A tryptophan on one of the target's strands is the most distinctive residue at this site, where it sits among other hydrophobic side chains, bordered by loops and several charged groups. The target is a TIGR03067 domain-containing protein from an Omnitrophica bacterium, possibly just one domain of it, and the binder is a helical miniprotein of 63 residues. All structures and outcomes here were computed, and none was measured at the bench.

Target sequence: MNKILLTILLWTPALGSVFADDGPHQRSKAAIAELEIFSGTWEIILVNPEGATQNAKWLSFYEDWTYAAKDENGEKLWEGTFDLDPEATPKNWDHRSNDSAKKNGDVLGIYEIDGSLLRVSCVAGEWKDGEWTGKPRPKDFDPKDSDVSMELKRSESNK

Starting binder: SAIEEFRAMSKDYLKNQKKMTLEERKASLAFLRDFIEENDLNLPADMDESVLGLYLHLRIFGG

Predicted structure:
Amino acid sequence: MNKILLTILLWTPALGSVFADDGPHQRSKAAIAELEIFSGTWEIILVNPEGATQNAKWLSFYEDWTYAAKDENGEKLWEGTFDLDPEATPKNWDHRSNDSAKKNGDVLGIYEIDGSLLRVSCVAGEWKDGEWTGKPRPKDFDPKDSDVSMELKRSESNK
Amino acid sequence: SAIEEFRAMSKDYLKNQKKMTLEERKASLAFLRDFIEENDLNLPADMDESVLGLYLHLRIFGG
Repeated sequence: MNKILLTILLWTPALGSVFADDGPHQRSKAAIAELEIFSGTWEIILVNPEGATQNAKWLSFYEDWTYAAKDENGEKLWEGTFDLDPEATPKNWDHRSNDSAKKNGDVLGIYEIDGSLLRVSCVAGEWKDGEWTGKPRPKDFDPKDSDVSMELKRSESNK
Repeated sequence: SAIEEFRAMSKDYLKNQKKMTLEERKASLAFLRDFIEENDLNLPADMDESVLGLYLHLRIFGG
């Protein structure tokens, strides 16, 4: 009895150390590594359709898996959470504003980073009884398969 | 129709938004988002691009 309990306790501390990233559940090692590249501030260069991001100038992605959209004065317009799956092809980027999350809203997307450039394509919808109500996640960057697409450039400013 | 009402309100918002404070814009966007929800609104594919952009903004980001 004591030997079995000691074995279980010896393995438990390894699981506890993974929660240092402020999540209630663990993310994959690949996602955590990708966050080092993905985090920071990105300038919104192009949005299709025009106006889908309204007055937002920057998207800032933080190490705690939260993000903020900011206007030209640096004021937060909305905030939310995001997830990455860099092992998918194309790589997945999902996000939801705090307001959308209250209504089970989500945005399912794909992304590609090429140096300081980030392009994304996504669809919006809601989760109802565990089922997705929007269009399927885009399989490529063809505009036919998305609701919104964007091109962004990495900013040196940490806003 | 609800679509035509949304188009008109959206164009008015887009025309006047630079004269609004951040607080006023957030209130207007919240009203438009509520209108979308109350009417279960879907826009035709040939809608004005600026109106479609605002609609998708409200669907995706919640204003």

In the starting model, binder helix 3 made most of the contacts. Its H57 and F61 lay against that tryptophan, target W78, while its L56 and I60 met target V148. Binder Q17 on helix 1 hydrogen-bonded to target N55, and binder E37 on helix 2 paired with target K103. Every mutation below was made in the binder, and each variant was compared with the parent sequence, meaning the best design up to that point.

## Variant 1: Q17→N and H57→S

Q17→N with H57→S was predicted to bind more weakly, and the binder could no longer be placed reliably on the target. Q17 had hydrogen-bonded to target N55. H57 had hydrogen-bonded to the backbone of target A52 and rested against A52, Q54 and W78. Both replacements are shorter and may have fallen short of those partners, but their effects could not be separated.

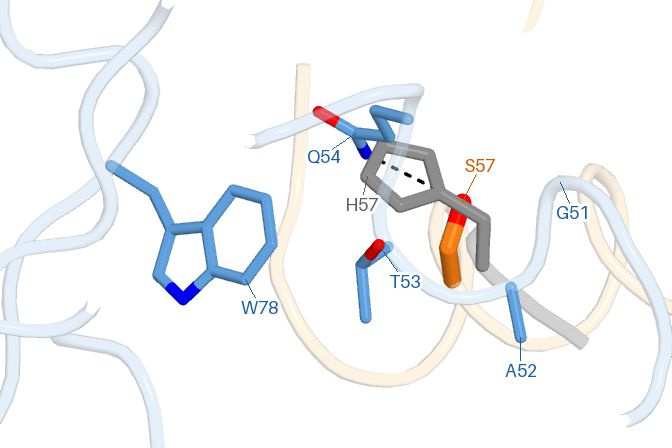
H57→S beside target G51, A52, T53, Q54 and W78, with the old side chain gray, the new one orange and target residues blue. Each close-up shows one of several predicted models, with close polar atoms joined by dashes; only those that persist from model to model count as bonds in the text.

## Variant 2: L56→A

The calculation strongly favored L56→A. On helix 3, leucine had touched target P49, D147 and V148, whereas alanine reached only P49. Binder R59 gained a salt bridge to target D147, and binder D34 gained one to target K103. In exchange, binder E49 lost its hydrogen bond to the target E50 backbone, L52 eased away from target P49, and E37 approached the like-charged target E126. Removing bulk probably let the helix seat better. This became the parent sequence.

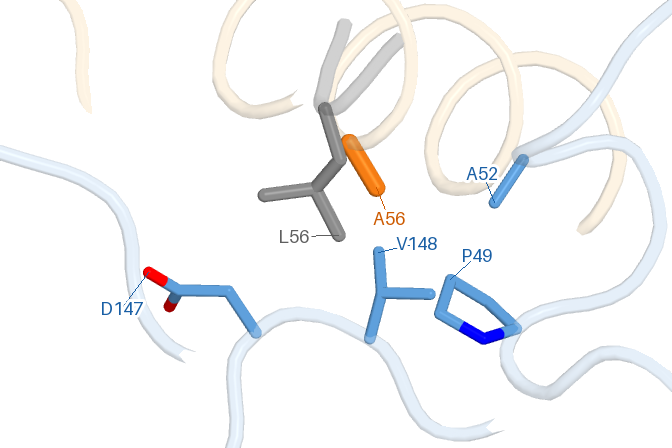
L56→A with target P49, A52, D147 and V148.

## Variant 3: L54→Y

L54→Y was predicted to bind much more weakly. Tyrosine lay against target Q54, as leucine had, but the hydrogen bond between binder Q17 and target N55 disappeared. The larger ring may have disturbed the fit along this target loop, so leucine stayed.

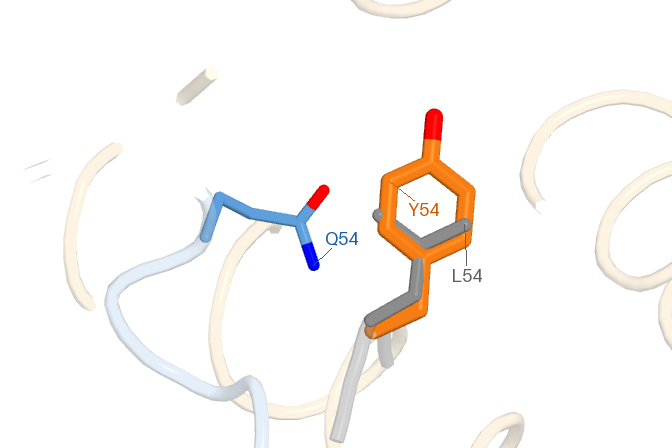
L54→Y next to target Q54.

## Variant 4: K11→L

Predicted binding was essentially unchanged by K11→L. Neither side chain at this helix 1 position made lasting contact with the target, so exchanging charge for hydrophobicity had little to act on. The mutation was not kept.

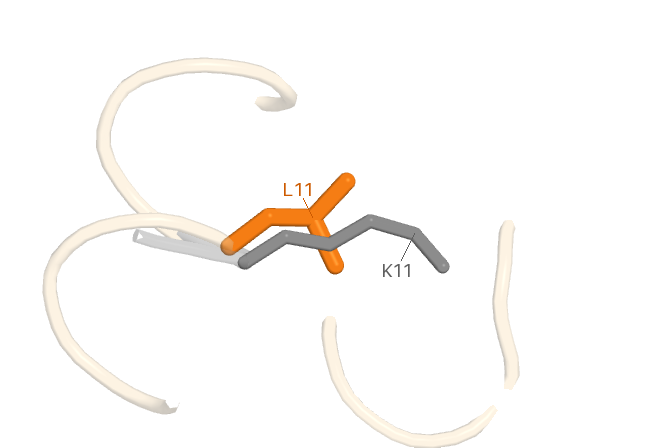
K11→L, with no target residue near enough to be drawn.

## Variant 5: A56→L and R59→A

Together, A56→L and R59→A were disfavored by the calculation. Leucine touched only target P49, while alanine gave up the arginine's salt bridge to target D147 and its hydrogen bond to the target A124 backbone. Binder D34 also parted from target K103, and I60 from target C122, although E37 moved clear of target E126. Either the added bulk or the lost arginine could have been responsible.

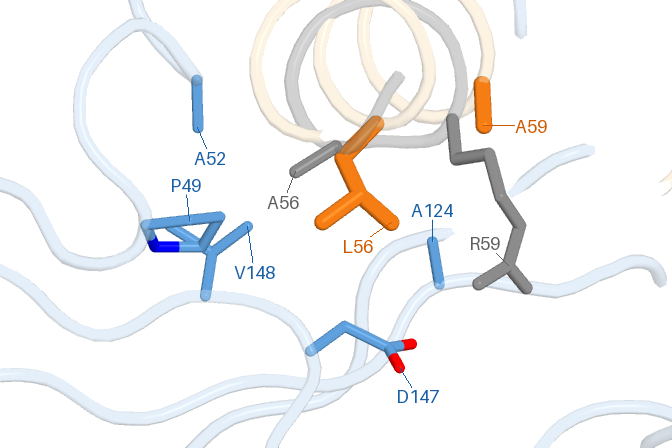
A56→L and R59→A with target P49, A52, A124, D147 and V148.

## Variant 6: F31→K and L52→K

The pair F31→K and L52→K was predicted to bind more tightly. Position 31 on helix 2 had no persistent target contact before or after, and position 52 on helix 3 only grazed target P49 in both forms. Binder E49 no longer sat near target E50, which may have eased repulsion, but the contacts explained little. Both lysines entered the parent sequence, with neither individually credited.

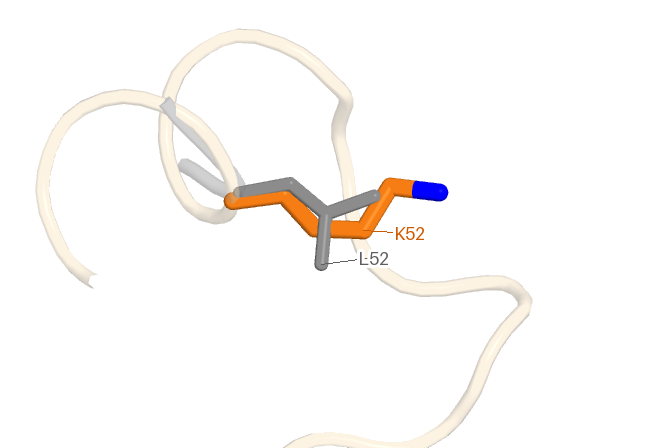
L52→K, with no target residue within drawing range.

## Variant 7: A56→W and G63→H

Combining A56→W with G63→H weakened predicted binding. Tryptophan extended beyond target P49 to D147 and V148, and the terminal histidine leaned on target W78, which glycine had only skimmed. Meanwhile, binder R59 lost its links to target A124 and D147, and I60 lost target V123. Crowding at position 56 was a plausible cause, though the histidine was never tested alone.

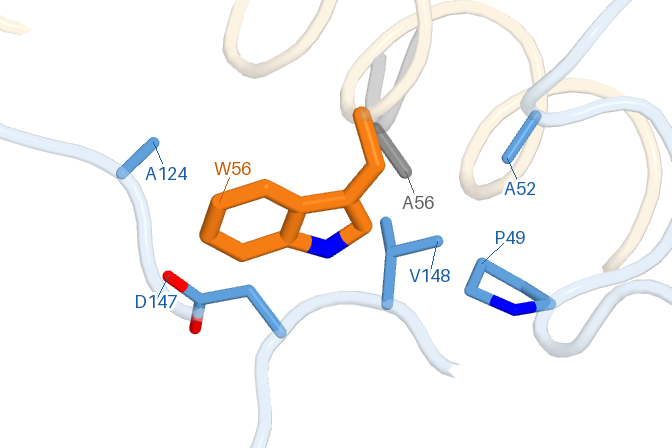
A56→W among target P49, A52, A124, D147 and V148.

## Variant 8: I60→V

I60→V was favored by the calculation. Isoleucine on helix 3 had touched target V107, C122, V123, A124, D147 and V148, and valine retained only V107, D147 and V148. Valine keeps the branched, hydrophobic shape with one less carbon, so it may have fitted this largely nonpolar patch more comfortably. It was carried into the parent sequence.

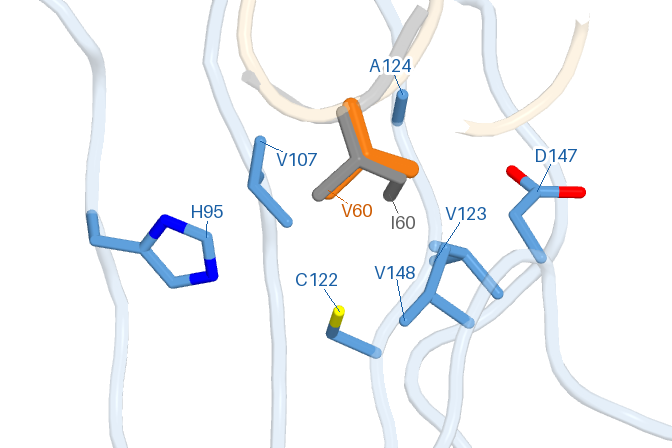
I60→V with target H95, V107, C122, V123, A124, D147 and V148.

## Variant 9: D34→A

The calculation was indifferent to D34→A. Alanine removed a salt bridge from helix 2 to target K103 and made no regular contact in its place. Ion pairs near solvent often contribute little because water competes for both charges, which may have applied here. D34 was retained.

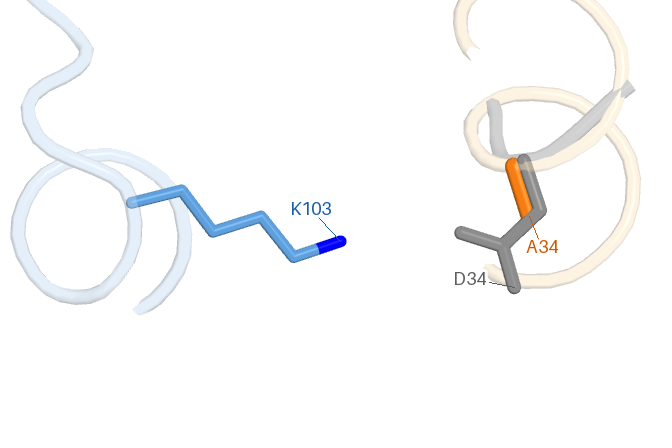
D34→A beside target K103.

## Variant 10: F61→I

With F61→I, the binder was predicted to bind more weakly. The ring on helix 3 had contacted target T53, W78, H95, V148 and M150. Isoleucine kept T53, W78 and the backbone hydrogen bond to target S97 but missed the rest, and binder L22 lost target L77. This pocket apparently needed the reach and flat face of an aromatic ring.

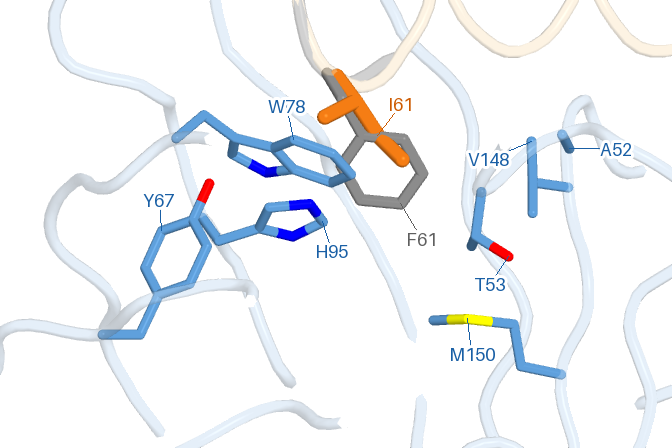
F61→I surrounded by target A52, T53, Y67, W78, H95, V148 and M150.

## Variant 11: L14→Q

L14→Q left predicted binding about where it was. Leucine on helix 1 had only brushed target Q54, and glutamine formed no stable contact, so there was presumably little to lose. The parent sequence stood.

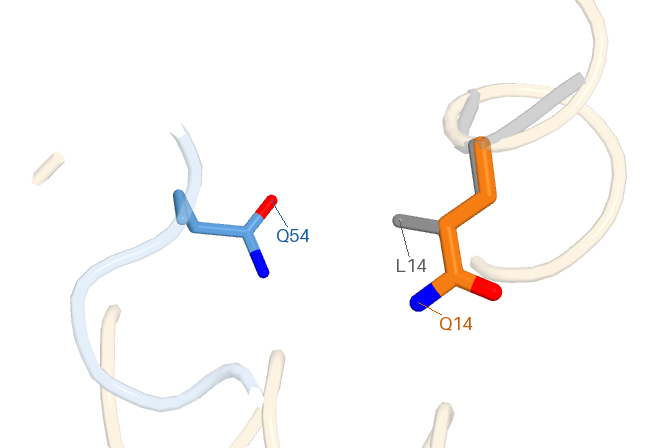
L14→Q near target Q54.

## Variant 12: R59→V

R59→V was neither favored nor disfavored by the calculation. Valine merely grazed target A124, giving up arginine's hydrogen bond to that backbone and its salt bridge to target D147. These interactions therefore seemed dispensable, which cast suspicion on position 56 in variants 5 and 7. Arginine stayed in place.

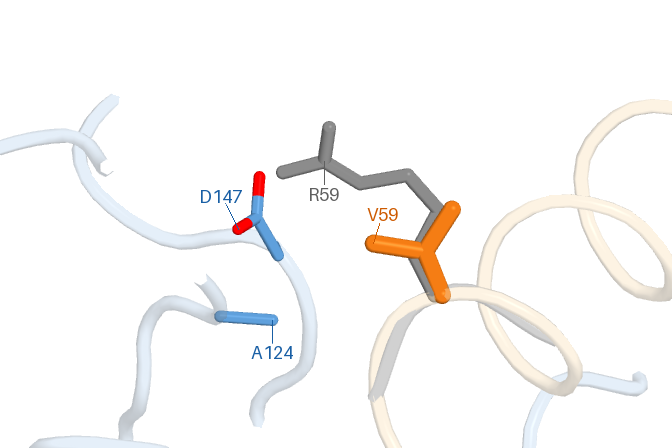
R59→V with target A124 and D147.

## Variant 13: A56→L

On its own, A56→L was predicted to bind more weakly. Leucine added target D147 to the P49 contact. On binder helix 2, K26 replaced L22 against target L77, and E37 moved against target K103 and away from E126. These distant shifts suggested that bulk at position 56 changed how the whole binder sat, consistent with every earlier comparison there.

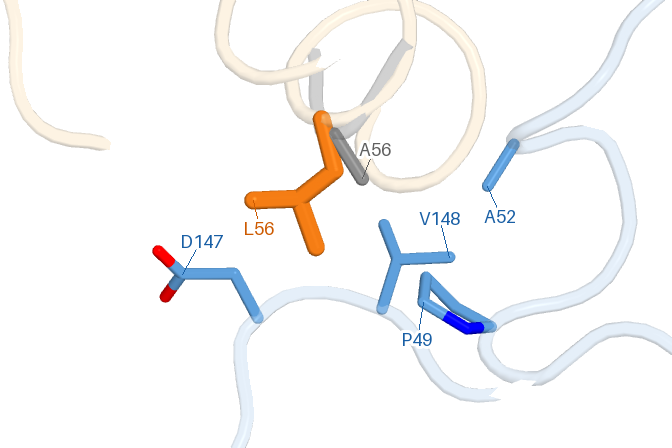
A56→L beside target P49, A52, D147 and V148.

## Variant 14: L22→Q

Little changed in predicted binding with L22→Q. This helix 2 position traded hydrophobic contact with target L77 for a hydrogen bond to the target K76 backbone. The two interactions may have been of similar value, and leucine was kept.

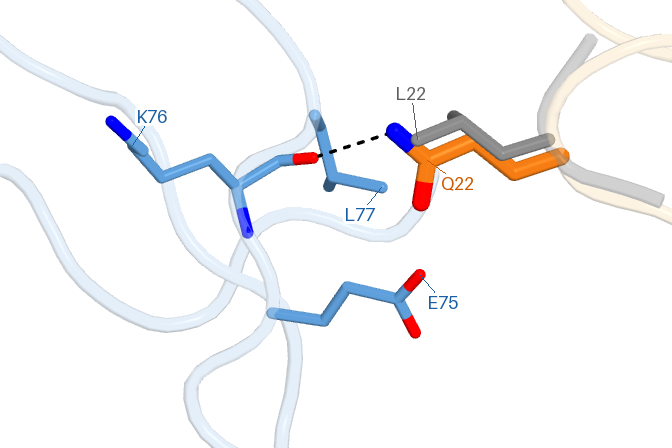
L22→Q with target E75, K76 and L77.

## Variant 15: E37→N

E37→N came out about level with the parent sequence in the calculation. Glutamate had paired with target K103 while sitting near the negative target E126, and neutral asparagine made only glancing contact with K103. Losing an attraction and a repulsion together may have cancelled out. The mutation was not adopted.

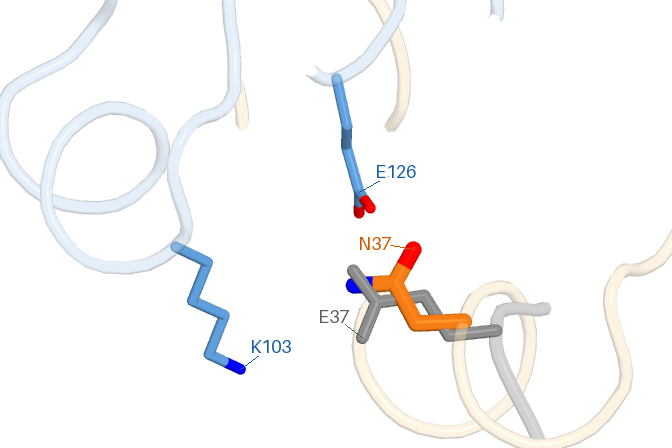
E37→N near target K103 and E126.

## Variant 16: K52→R

K52→R was predicted to bind about as tightly as the parent sequence. Both positive side chains only skimmed target P49. Binder E49 returned to contact with the like-charged target E50 at no apparent net cost, making that repulsion a doubtful explanation for variant 6. Lysine remained.

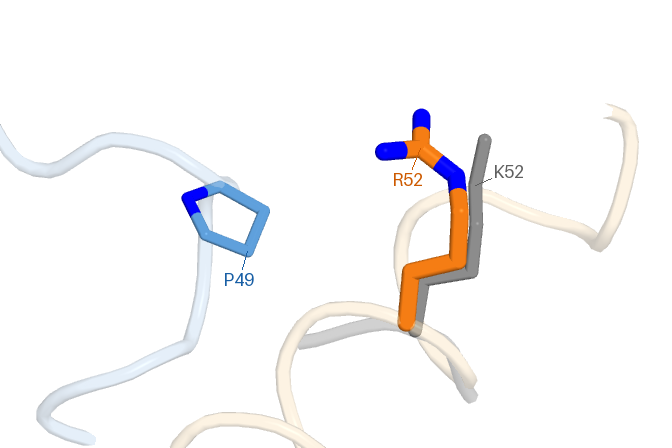
K52→R next to target P49.

## Variant 17: Q17→L

The calculation disfavored Q17→L. Leucine cannot reproduce the amide's hydrogen bond to target N55, and it found no other lasting partner. Binder L54 also lost target Q54, suggesting that the glutamine helped hold the binder against this polar loop.

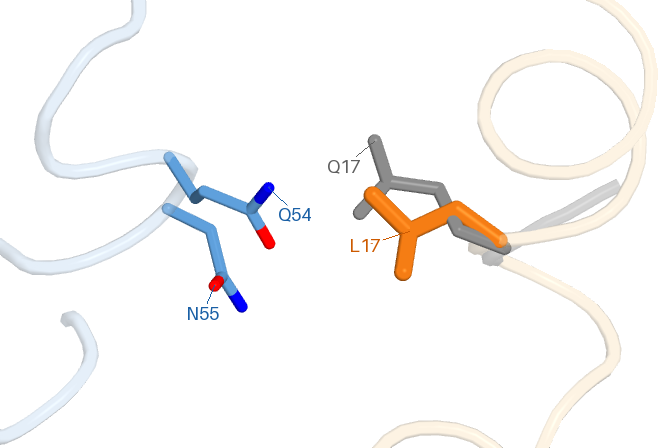
Q17→L with target Q54 and N55.

## Variant 18: K26→L and H57→K

K26→L plus H57→K was predicted to bind far more weakly, with no trustworthy placement of the binder. K26 on helix 2 had only grazed target L77, whereas H57 had hydrogen-bonded to the target A52 backbone and nestled against A52, Q54 and W78. A flexible, charged lysine would probably fill that niche poorly. Histidine's loss was thus the likelier cause, although it was not isolated.

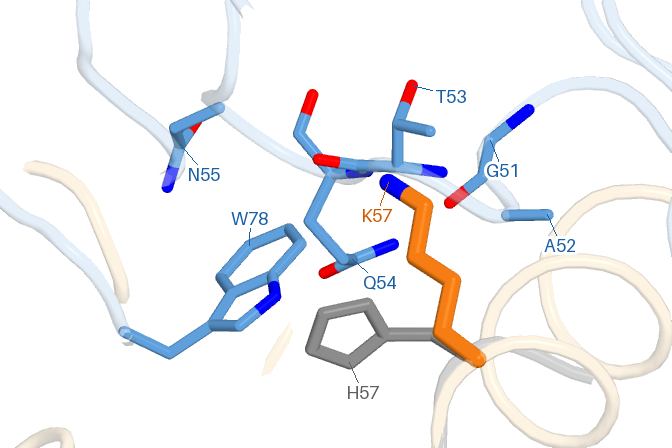
H57→K laid onto the earlier design's pose, with target G51, A52, T53, Q54, N55 and W78.

## Variant 19: L14→F and R25→E

L14→F alongside R25→E was disfavored by the calculation. Phenylalanine just brushed target Q54, as leucine had. On helix 2, arginine had lightly touched target N55 and L77, and glutamate kept only N55. Binder Q17 lost its hydrogen bond to target N55, and binder L54 lost target Q54. Either the ring or the charge reversal may have unsettled this loop's contacts.

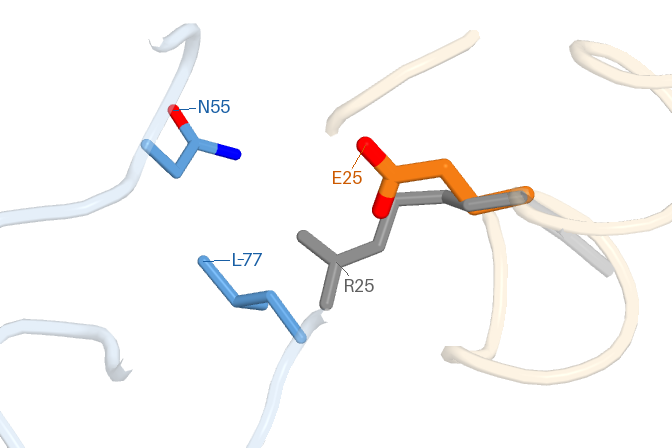
R25→E near target N55 and L77.

## The final design and the site's preferences

The best design was variant 8, which carried F31→K, L52→K, L56→A and I60→V. It had a confidently modelled interface and was predicted to bind much more tightly than the starting binder.

Final binder: SAIEEFRAMSKDYLKNQKKMTLEERKASLAKLRDFIEENDLNLPADMDESVKGLYAHLRVFGG

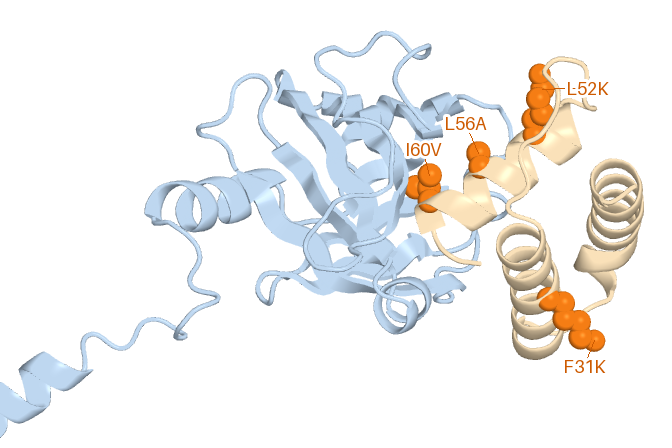
The whole final complex, with the target pale blue, the binder pale orange and side chains that differ from the start shown as orange spheres.

The predictions favored an interface carried by binder helix 3, with each side chain sized to its space. Position 61 preferred an aromatic ring in the pocket around target W78, H95 and M150. Position 60 preferred valine to isoleucine against target V107 and V148, and position 56 preferred a small alanine beside target P49. Histidine at 57 appeared to suit the niche between target A52 and W78, though it was only ever replaced in double mutants.

Along the target's Q54 and N55, the calculation favored a hydrogen-bonding glutamine at binder position 17 and leucine over tyrosine at 54. Lysines at 31 and 52 helped as a pair for unclear reasons. The salt bridges from binder positions 34, 37 and 59 could each be removed with little predicted effect, and positions 11, 14 and 22 each tolerated a change in polarity.

The predictions argued against bulk at 54 or 56, against giving up the rings at 57 and 61, and against changes that broke the hydrogen bond from binder Q17 to target N55.